Side-chain swaps in a minibinder for a peptidase C39-like protein

The target is a peptidase C39-like domain-containing protein from Phyllobacteriaceae.

Target sequence: MRLVKQLHRHLPDQGIYGDCARTVIACLLDLDPEDVPHAHRELAAGEQQEMHDAFLLDRGILRISIPVQIAEIEKALEWGAYYAKGMPYVLAGTSRTGVNHVVIAHGREIIWDPSLTDAGIIGPCDDGLYWFELLVRPL

Starting binder sequence: QFNLDGLDDFDKEDRFIIKTAFNKYKNNKKKAEAFIKFVENLEKEGGSKYFSEELFRIFERVAPFLTEYFKEQ

Predicted complex (target, then binder):
Amino acid sequence: MRLVKQLHRHLPDQGIYGDCARTVIACLLDLDPEDVPHAHRELAAGEQQEMHDAFLLDRGILRISIPVQIAEIEKALEWGAYYAKGMPYVLAGTSRTGVNHVVIAHGREIIWDPSLTDAGIIGPCDDGLYWFELLVRPL
Amino acid sequence: QFNLDGLDDFDKEDRFIIKTAFNKYKNNKKKAEAFIKFVENLEKEGGSKYFSEELFRIFERVAPFLTEYFKEQ
Repeated sequence: MRLVKQLHRHLPDQGIYGDCARTVIACLLDLDPEDVPHAHRELAAGEQQEMHDAFLLDRGILRISIPVQIAEIEKALEWGAYYAKGMPYVLAGTSRTGVNHVVIAHGREIIWDPSLTDAGIIGPCDDGLYWFELLVRPL
Repeated sequence: QFNLDGLDDFDKEDRFIIKTAFNKYKNNKKKAEAFIKFVENLEKEGGSKYFSEELFRIFERVAPFLTEYFKEQ
């Protein structure tokens, strides 16, 4: 796993679109972040996920996304530690800066936060859910 | 109208995960085929060493729903 920071903050009023999602994929796959697609525009709901799922499938990688109805971050990490059993997982929630954000966790700990502001995860996404994502090879 | 039945053995949270996964994958045949293949390979290996038996049991329930859904298309 590479430990790289995202290249862009999320400042859409300035036309800058945060790239945490492609950055965690790059970390987990040992890629340069610029080799993972990122849109420099407002995206429709689900469009980023579809773009990244297609990119991953082209490389023989399935991303499994799991919604979790837990309010407190510490309990969400306990869920991840138990269900992911010690493989690293992507955790999606709301950051300290108030946007949906992704980090890499292992066990009960956030082991890498690609944010340029140390934003972390403080609560569920704007849909009220944490999302846990596993990158697996089907073959 | 495809119905998700046979879930009495799962608690409410696991049923939510199963239903959410099915609804995501039914709309993306490539992901569904990859997921079905992934579960088949795990079954041949006798389970997973990378995630809990509870999570594997969830995946084992989702895969047949997807198989049956795409037969009816």

All structures and binding effects here are computed predictions, and experiments might show something different.

What does N41W do in the binder's second helix, where Asn41 hydrogen-bonds to the backbone of the target's Pro138?

Prediction: Binding is about unchanged, so the starting design remains the parent sequence, the best so far and the basis for the next variant. Trp41 finds no lasting contact with the target. New polar contacts elsewhere, including a salt bridge from binder Lys24 to target Asp53, may offset the lost hydrogen bond.

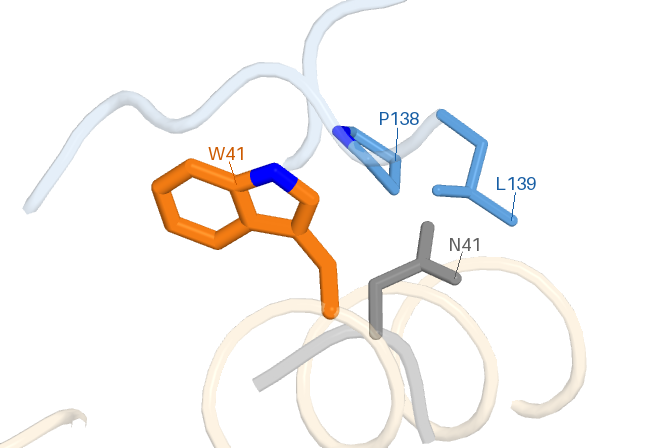
N41W beside target Pro138 and Leu139, with the old side chain in gray, the new one in orange and target residues in blue. Only one of the repeated predictions is pictured each time, with dashes for its possible hydrogen bonds; the discussion ignores those that don't recur across predictions.

Lys30, also in the binder's second helix, rests against the target's Leu57. How does K30I fare?

Prediction: The variant ranks higher and becomes the parent sequence. Ile30 only grazes Leu57, while binder Lys24 gains a salt bridge to target Asp53. That bridge also appeared with N41W without a net benefit, so the contacts do not fully explain the gain.

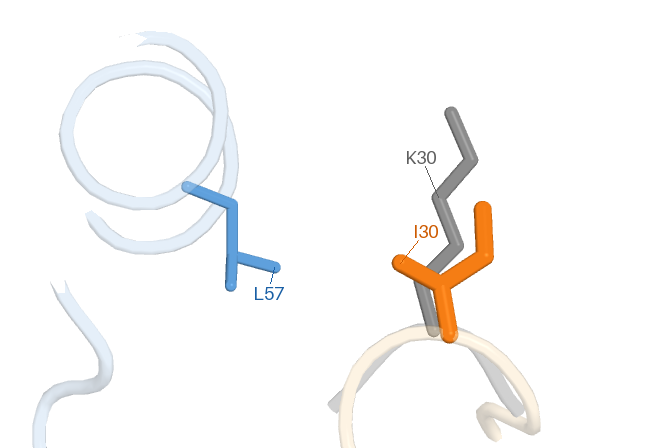
K30I and target Leu57.

In the binder's third helix, Glu54 hydrogen-bonds to target Tyr82 and lies against both Tyr82 and Tyr83. What if E54R reverses its charge?

Prediction: The swap is expected to reduce affinity and is dropped. Arg54 leans on target Trp79 and Tyr82 but gives up the hydrogen bond and the Tyr83 contact. Glutamate can accept a hydrogen bond from a tyrosine hydroxyl, a role arginine probably cannot fill.

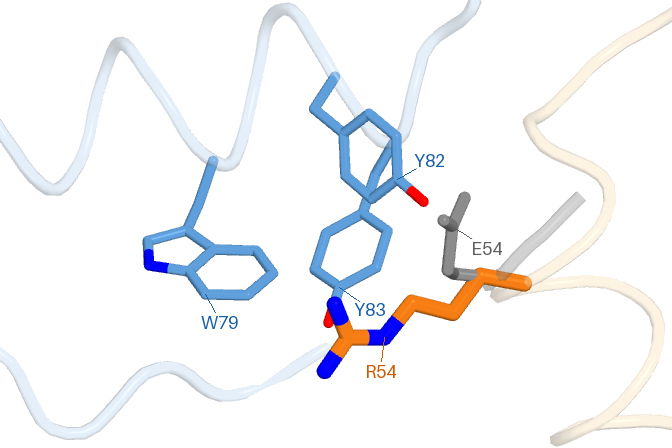
E54R with target Trp79, Tyr82 and Tyr83.

Next door, binder Leu55 nestles against the target's Ile66 and Tyr83. What follows from L55R?

Prediction: This is predicted to be severely damaging, and Leu55 stays. The binder has no reliable modelled placement, so its new contacts cannot be read. A likely cause is the cost of putting a long, charged side chain among nonpolar groups.

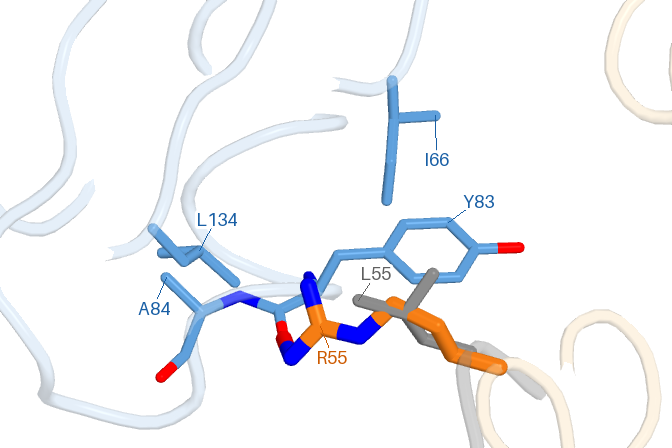
L55R with target Ile66, Tyr83, Ala84 and Leu134.

How does N41R compare with the binder's Asn41 and its hydrogen bond to the target's Pro138 backbone?

Prediction: The swap is predicted to strengthen binding and joins K30I in the parent sequence. Arg41 hydrogen-bonds to the backbone of target Arg137 and lies along Leu139, while binder Tyr50 picks up target Met87. Arginine seems suited to this loop because its tip donates hydrogen bonds and its long stem offers nonpolar contact.

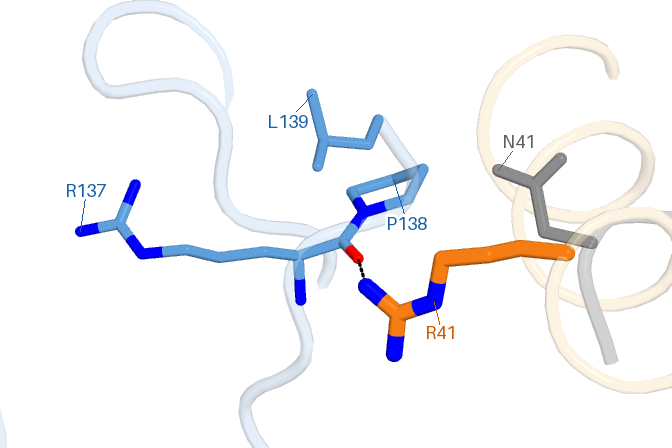
N41R with target Arg137, Pro138 and Leu139.

What happens when L55W puts a large aromatic ring where binder Leu55 meets target Ile66 and Tyr83?

Prediction: The variant ranks far lower and is discarded. Trp55 keeps both partners and also reaches target Trp79, but binder Ala34 loses touch with target Leu62. The ring may be too bulky to let the rest of the binder settle, so extra contact need not mean a better fit.

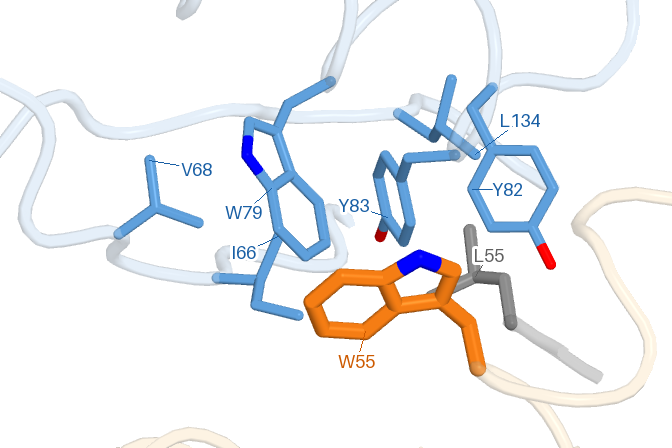
L55W with target Ile66, Trp79 and Tyr83 among its neighbors.

Tyr25, in the binder's first helix, brushes the target's Leu62, Arg63 and Ile64. What comes of removing its hydroxyl with Y25F?

Prediction: Binding is essentially the same, and the parent sequence keeps tyrosine. Phe25 still touches Leu62 and Ile64 lightly, which suggests that the hydroxyl contributes little.

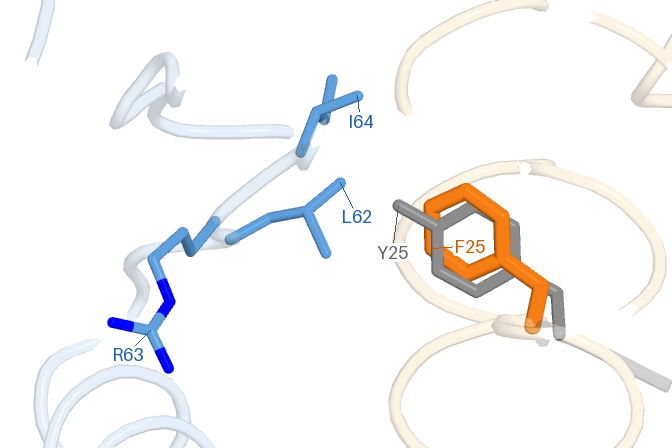
Y25F with target Leu62, Arg63 and Ile64.

Binder Arg41 now hydrogen-bonds to the target's Arg137 backbone and rests on Leu139. What is the effect of R41Y?

Prediction: Affinity is expected to fall sharply, so Arg41 is retained. Tyr41 loses both interactions and merely skims target Pro138, and the hydrogen bond from binder Glu54 to target Tyr82 also disappears. As with tryptophan, a rigid ring seems unable to engage this loop as arginine does.

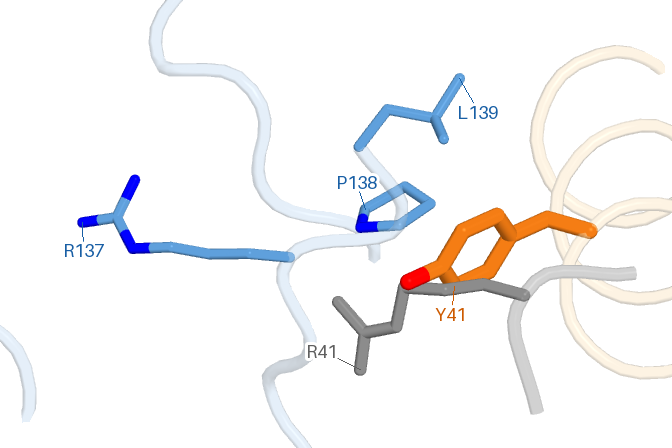
R41Y with target Arg137, Pro138 and Leu139.

What about L55V, which shortens the binder side chain that touches target Ile66 and Tyr83?

Prediction: Binding is greatly reduced, and the swap is not kept. Val55 contacts Tyr83 but no longer reaches Ile66, and binder Glu54 loses its hydrogen bond to target Tyr82. Valine is also less favorable in helices. Together with the arginine and tryptophan variants, this points to a site that needs a nonpolar side chain of leucine's size and shape.

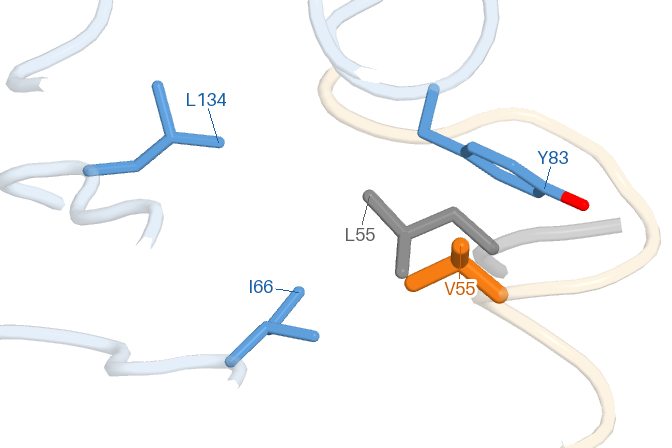
L55V with target Ile66, Tyr83 and Leu134.

Phe16, in the binder's first helix, lies across target Pro67, Gln69 and Leu129. How does F16L turn out?

Prediction: The swap is predicted to be tolerated, with no gain to carry forward. Leu16 retains only Pro67, so the ring's reach to Gln69 and Leu129 may be dispensable. New contacts from binder Tyr25 to target Leu62 and Arg63 could also compensate.

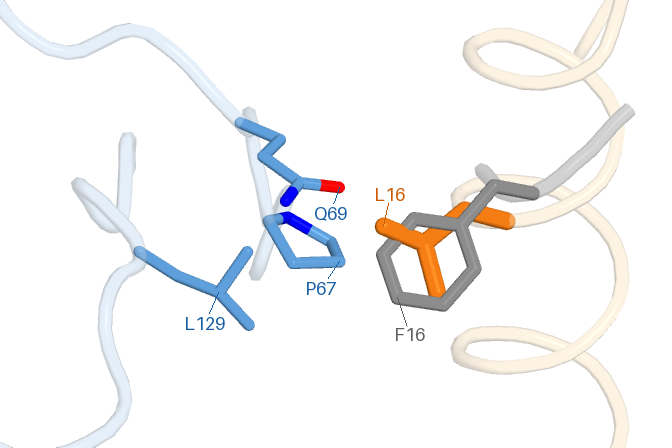
F16L with target Pro67, Gln69 and Leu129.

In the same helix, binder Lys24 forms a salt bridge with target Asp53 and a hydrogen bond with Ser65. What does K24T bring?

Prediction: It is predicted to weaken binding, and lysine stays. Thr24 loses both polar interactions and makes only glancing contact with target Trp131. Short and uncharged, threonine probably cannot replace lysine's reach toward the acidic Asp53.

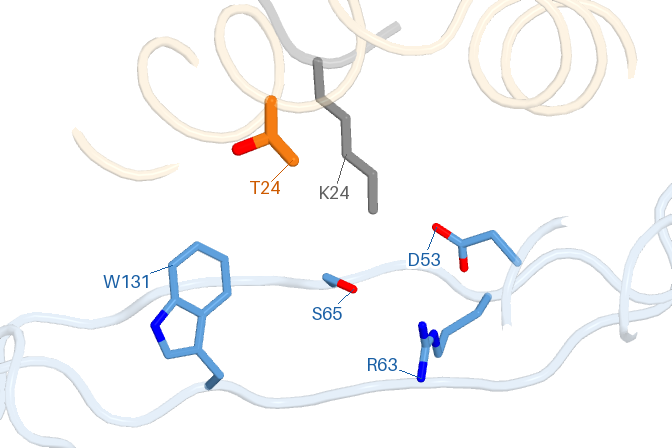
K24T with target Asp53, Arg63, Ser65 and Trp131.

Lys31, in the binder's second helix, also touches target Asp53 and forms a salt bridge with it. Where does the charge reversal K31E rank?

Prediction: It ranks about level with the parent sequence and is not adopted. Glu31 sits near the like-charged Asp53 and leans on target Leu57. That packing, or screening by water, may soften the repulsion. A salt bridge in a model is not necessarily one the design depends on.

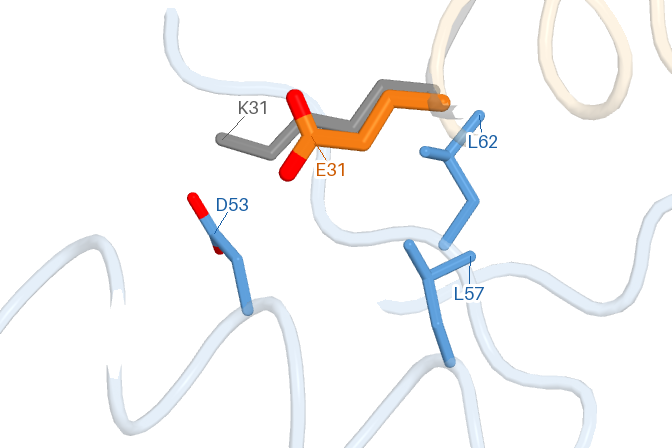
K31E with target Asp53, Leu57 and Leu62.

Phe59, in the binder's third helix, presses on the target's Ile64 and Ile66. What results when F59A removes its ring?

Prediction: The variant ranks much lower and is set aside. Ala59 has no persistent target contact, and binder Phe35 and Ala34 lose their hold on target Ile64 and Leu62, respectively. The ring probably both covers this hydrophobic strand and supports the binder residues packed beside it.

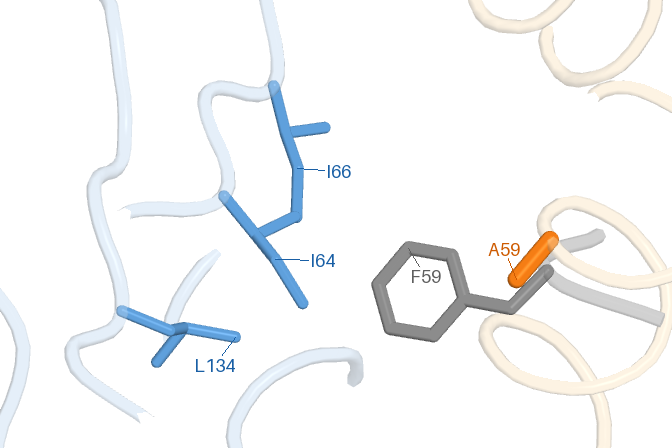
F59A with target Ile64, Ile66 and Leu134.

What does Y25K change, given binder Tyr25's light contact with target Leu62, Arg63 and Ile64?

Prediction: Binding is strongly reduced, so Tyr25 remains. Lys25 leaves those residues and barely reaches target Glu50. The small direct contacts hardly explain so large a loss. Since phenylalanine is tolerated, an aromatic ring here may help hold the binder in shape, or a positive charge may be unwelcome near Arg63.

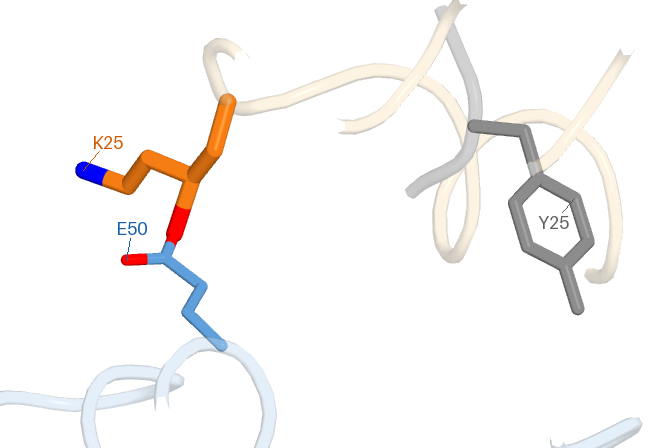
Y25K near target Glu50, with the old binder overlaid on the new pose.

How does the nonpolar swap E54L fare where binder Glu54 hydrogen-bonds to target Tyr82 and touches Tyr82 and Tyr83?

Prediction: This variant ranks below the parent sequence and is dropped. Leu54 rests on Tyr82 alone, and binder Phe59 loses contact with target Ile66. Both leucine and arginine forfeit the hydrogen bond and the Tyr83 contact, suggesting that glutamate helps seat the third helix.

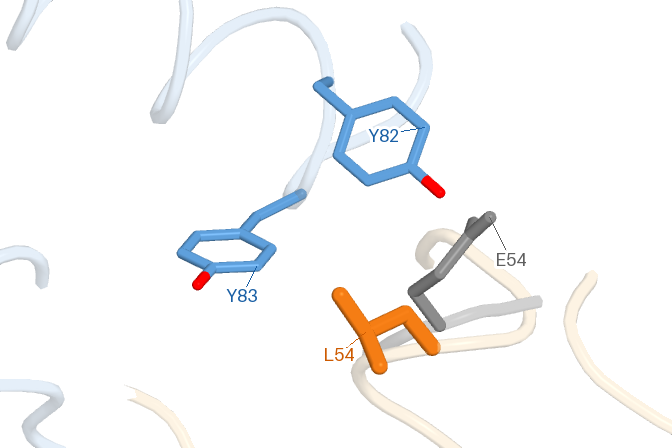
E54L with target Tyr82 and Tyr83.

Ala21, in the binder's first helix, has no consistent contact with the target. What happens with A21L?

Prediction: The swap is expected to enhance affinity and enters the parent sequence. Leu21 lightly touches target Ile64 and Ser65, while binder Lys24 loses its hydrogen bond to Ser65. The larger side chain may fill space beside the strand or firm up the binder's core, though such faint contacts leave the reason uncertain.

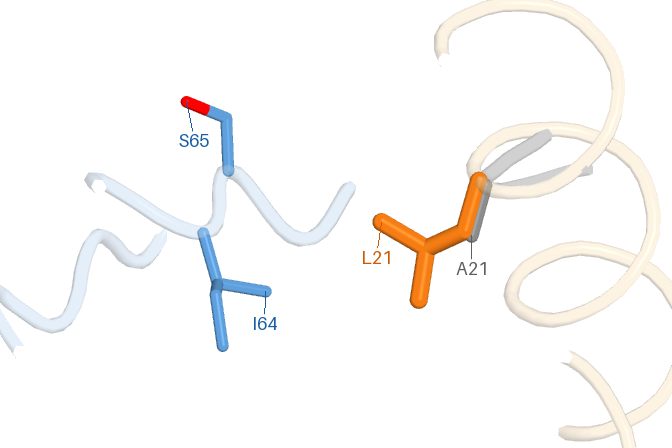
A21L with target Ile64 and Ser65.

Phe35, in the binder's second helix, sits on target Leu62 and Ile64. What is the outcome of F35L?

Prediction: The swap is predicted to weaken binding and is left out. Leu35 keeps Leu62 but loses Ile64, and salt bridges from binder Lys24 to target Asp53 and from binder Lys31 to target Glu50 vanish. Spanning both hydrophobic residues seems to take the broader ring.

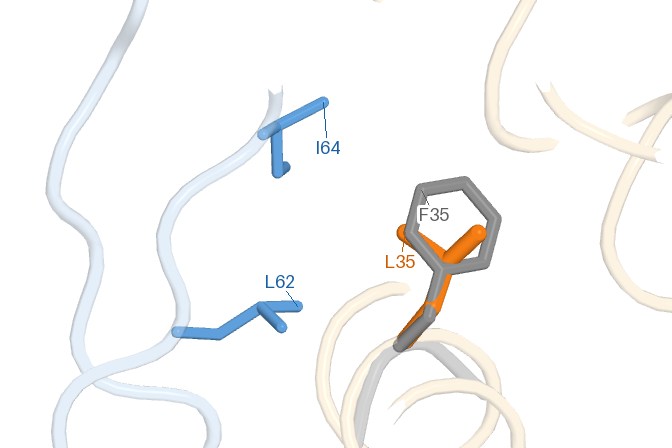
F35L with target Leu62 and Ile64.

With Leu21 in the binder, Phe16 still contacts target Pro67, Gln69 and Leu129. How does F16L behave in this background?

Prediction: Binding is again about unchanged, and Phe16 stays. Leu16 touches only Pro67, this time without the added Tyr25 contacts, which supports the idea that nonpolar contact with the proline is enough.

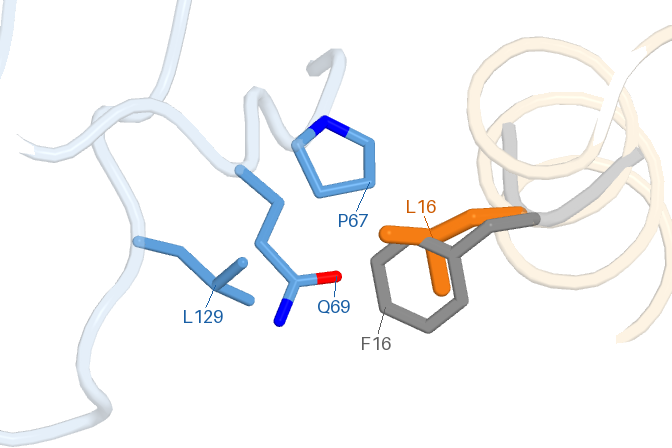
F16L in the Leu21 background, with target Pro67, Gln69 and Leu129.

The best design overall carries A21L, K30I and N41R. It ranks far above the starting design, and its interface is modelled with confidence.

Final binder sequence: QFNLDGLDDFDKEDRFIIKTLFNKYKNNKIKAEAFIKFVERLEKEGGSKYFSEELFRIFERVAPFLTEYFKEQ

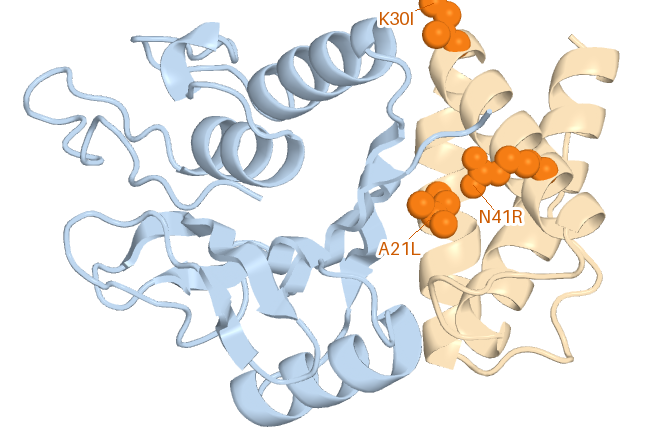
The whole final complex, with the target in pale blue, the binder in pale orange and the changed side chains as orange spheres.

What does this target want from a binder? The predictions favor close hydrophobic cover over its Leu62, Ile64, Ile66 and Tyr83, supplied by phenylalanine at binder positions 35 and 59 and leucine at 55. Binder Ile17, Thr20 and Phe38 extend this surface but were not varied. Around it, the predictions favor binder Arg41 for the target's Arg137 backbone and Leu139, binder Glu54 for target Tyr82, and binder Lys24 for target Asp53. Leucine at binder position 21, isoleucine at 30 and an aromatic ring at 25 are also preferred despite little direct contact, while position 16 accepts leucine and 31 accepts a charge reversal.

On the binder, the predictions argue against shrinking Phe35 or Phe59, making Leu55 smaller, bulkier or charged, putting lysine at 25, trading Arg41 for an aromatic ring, and giving up the polar interactions of Lys24 and Glu54.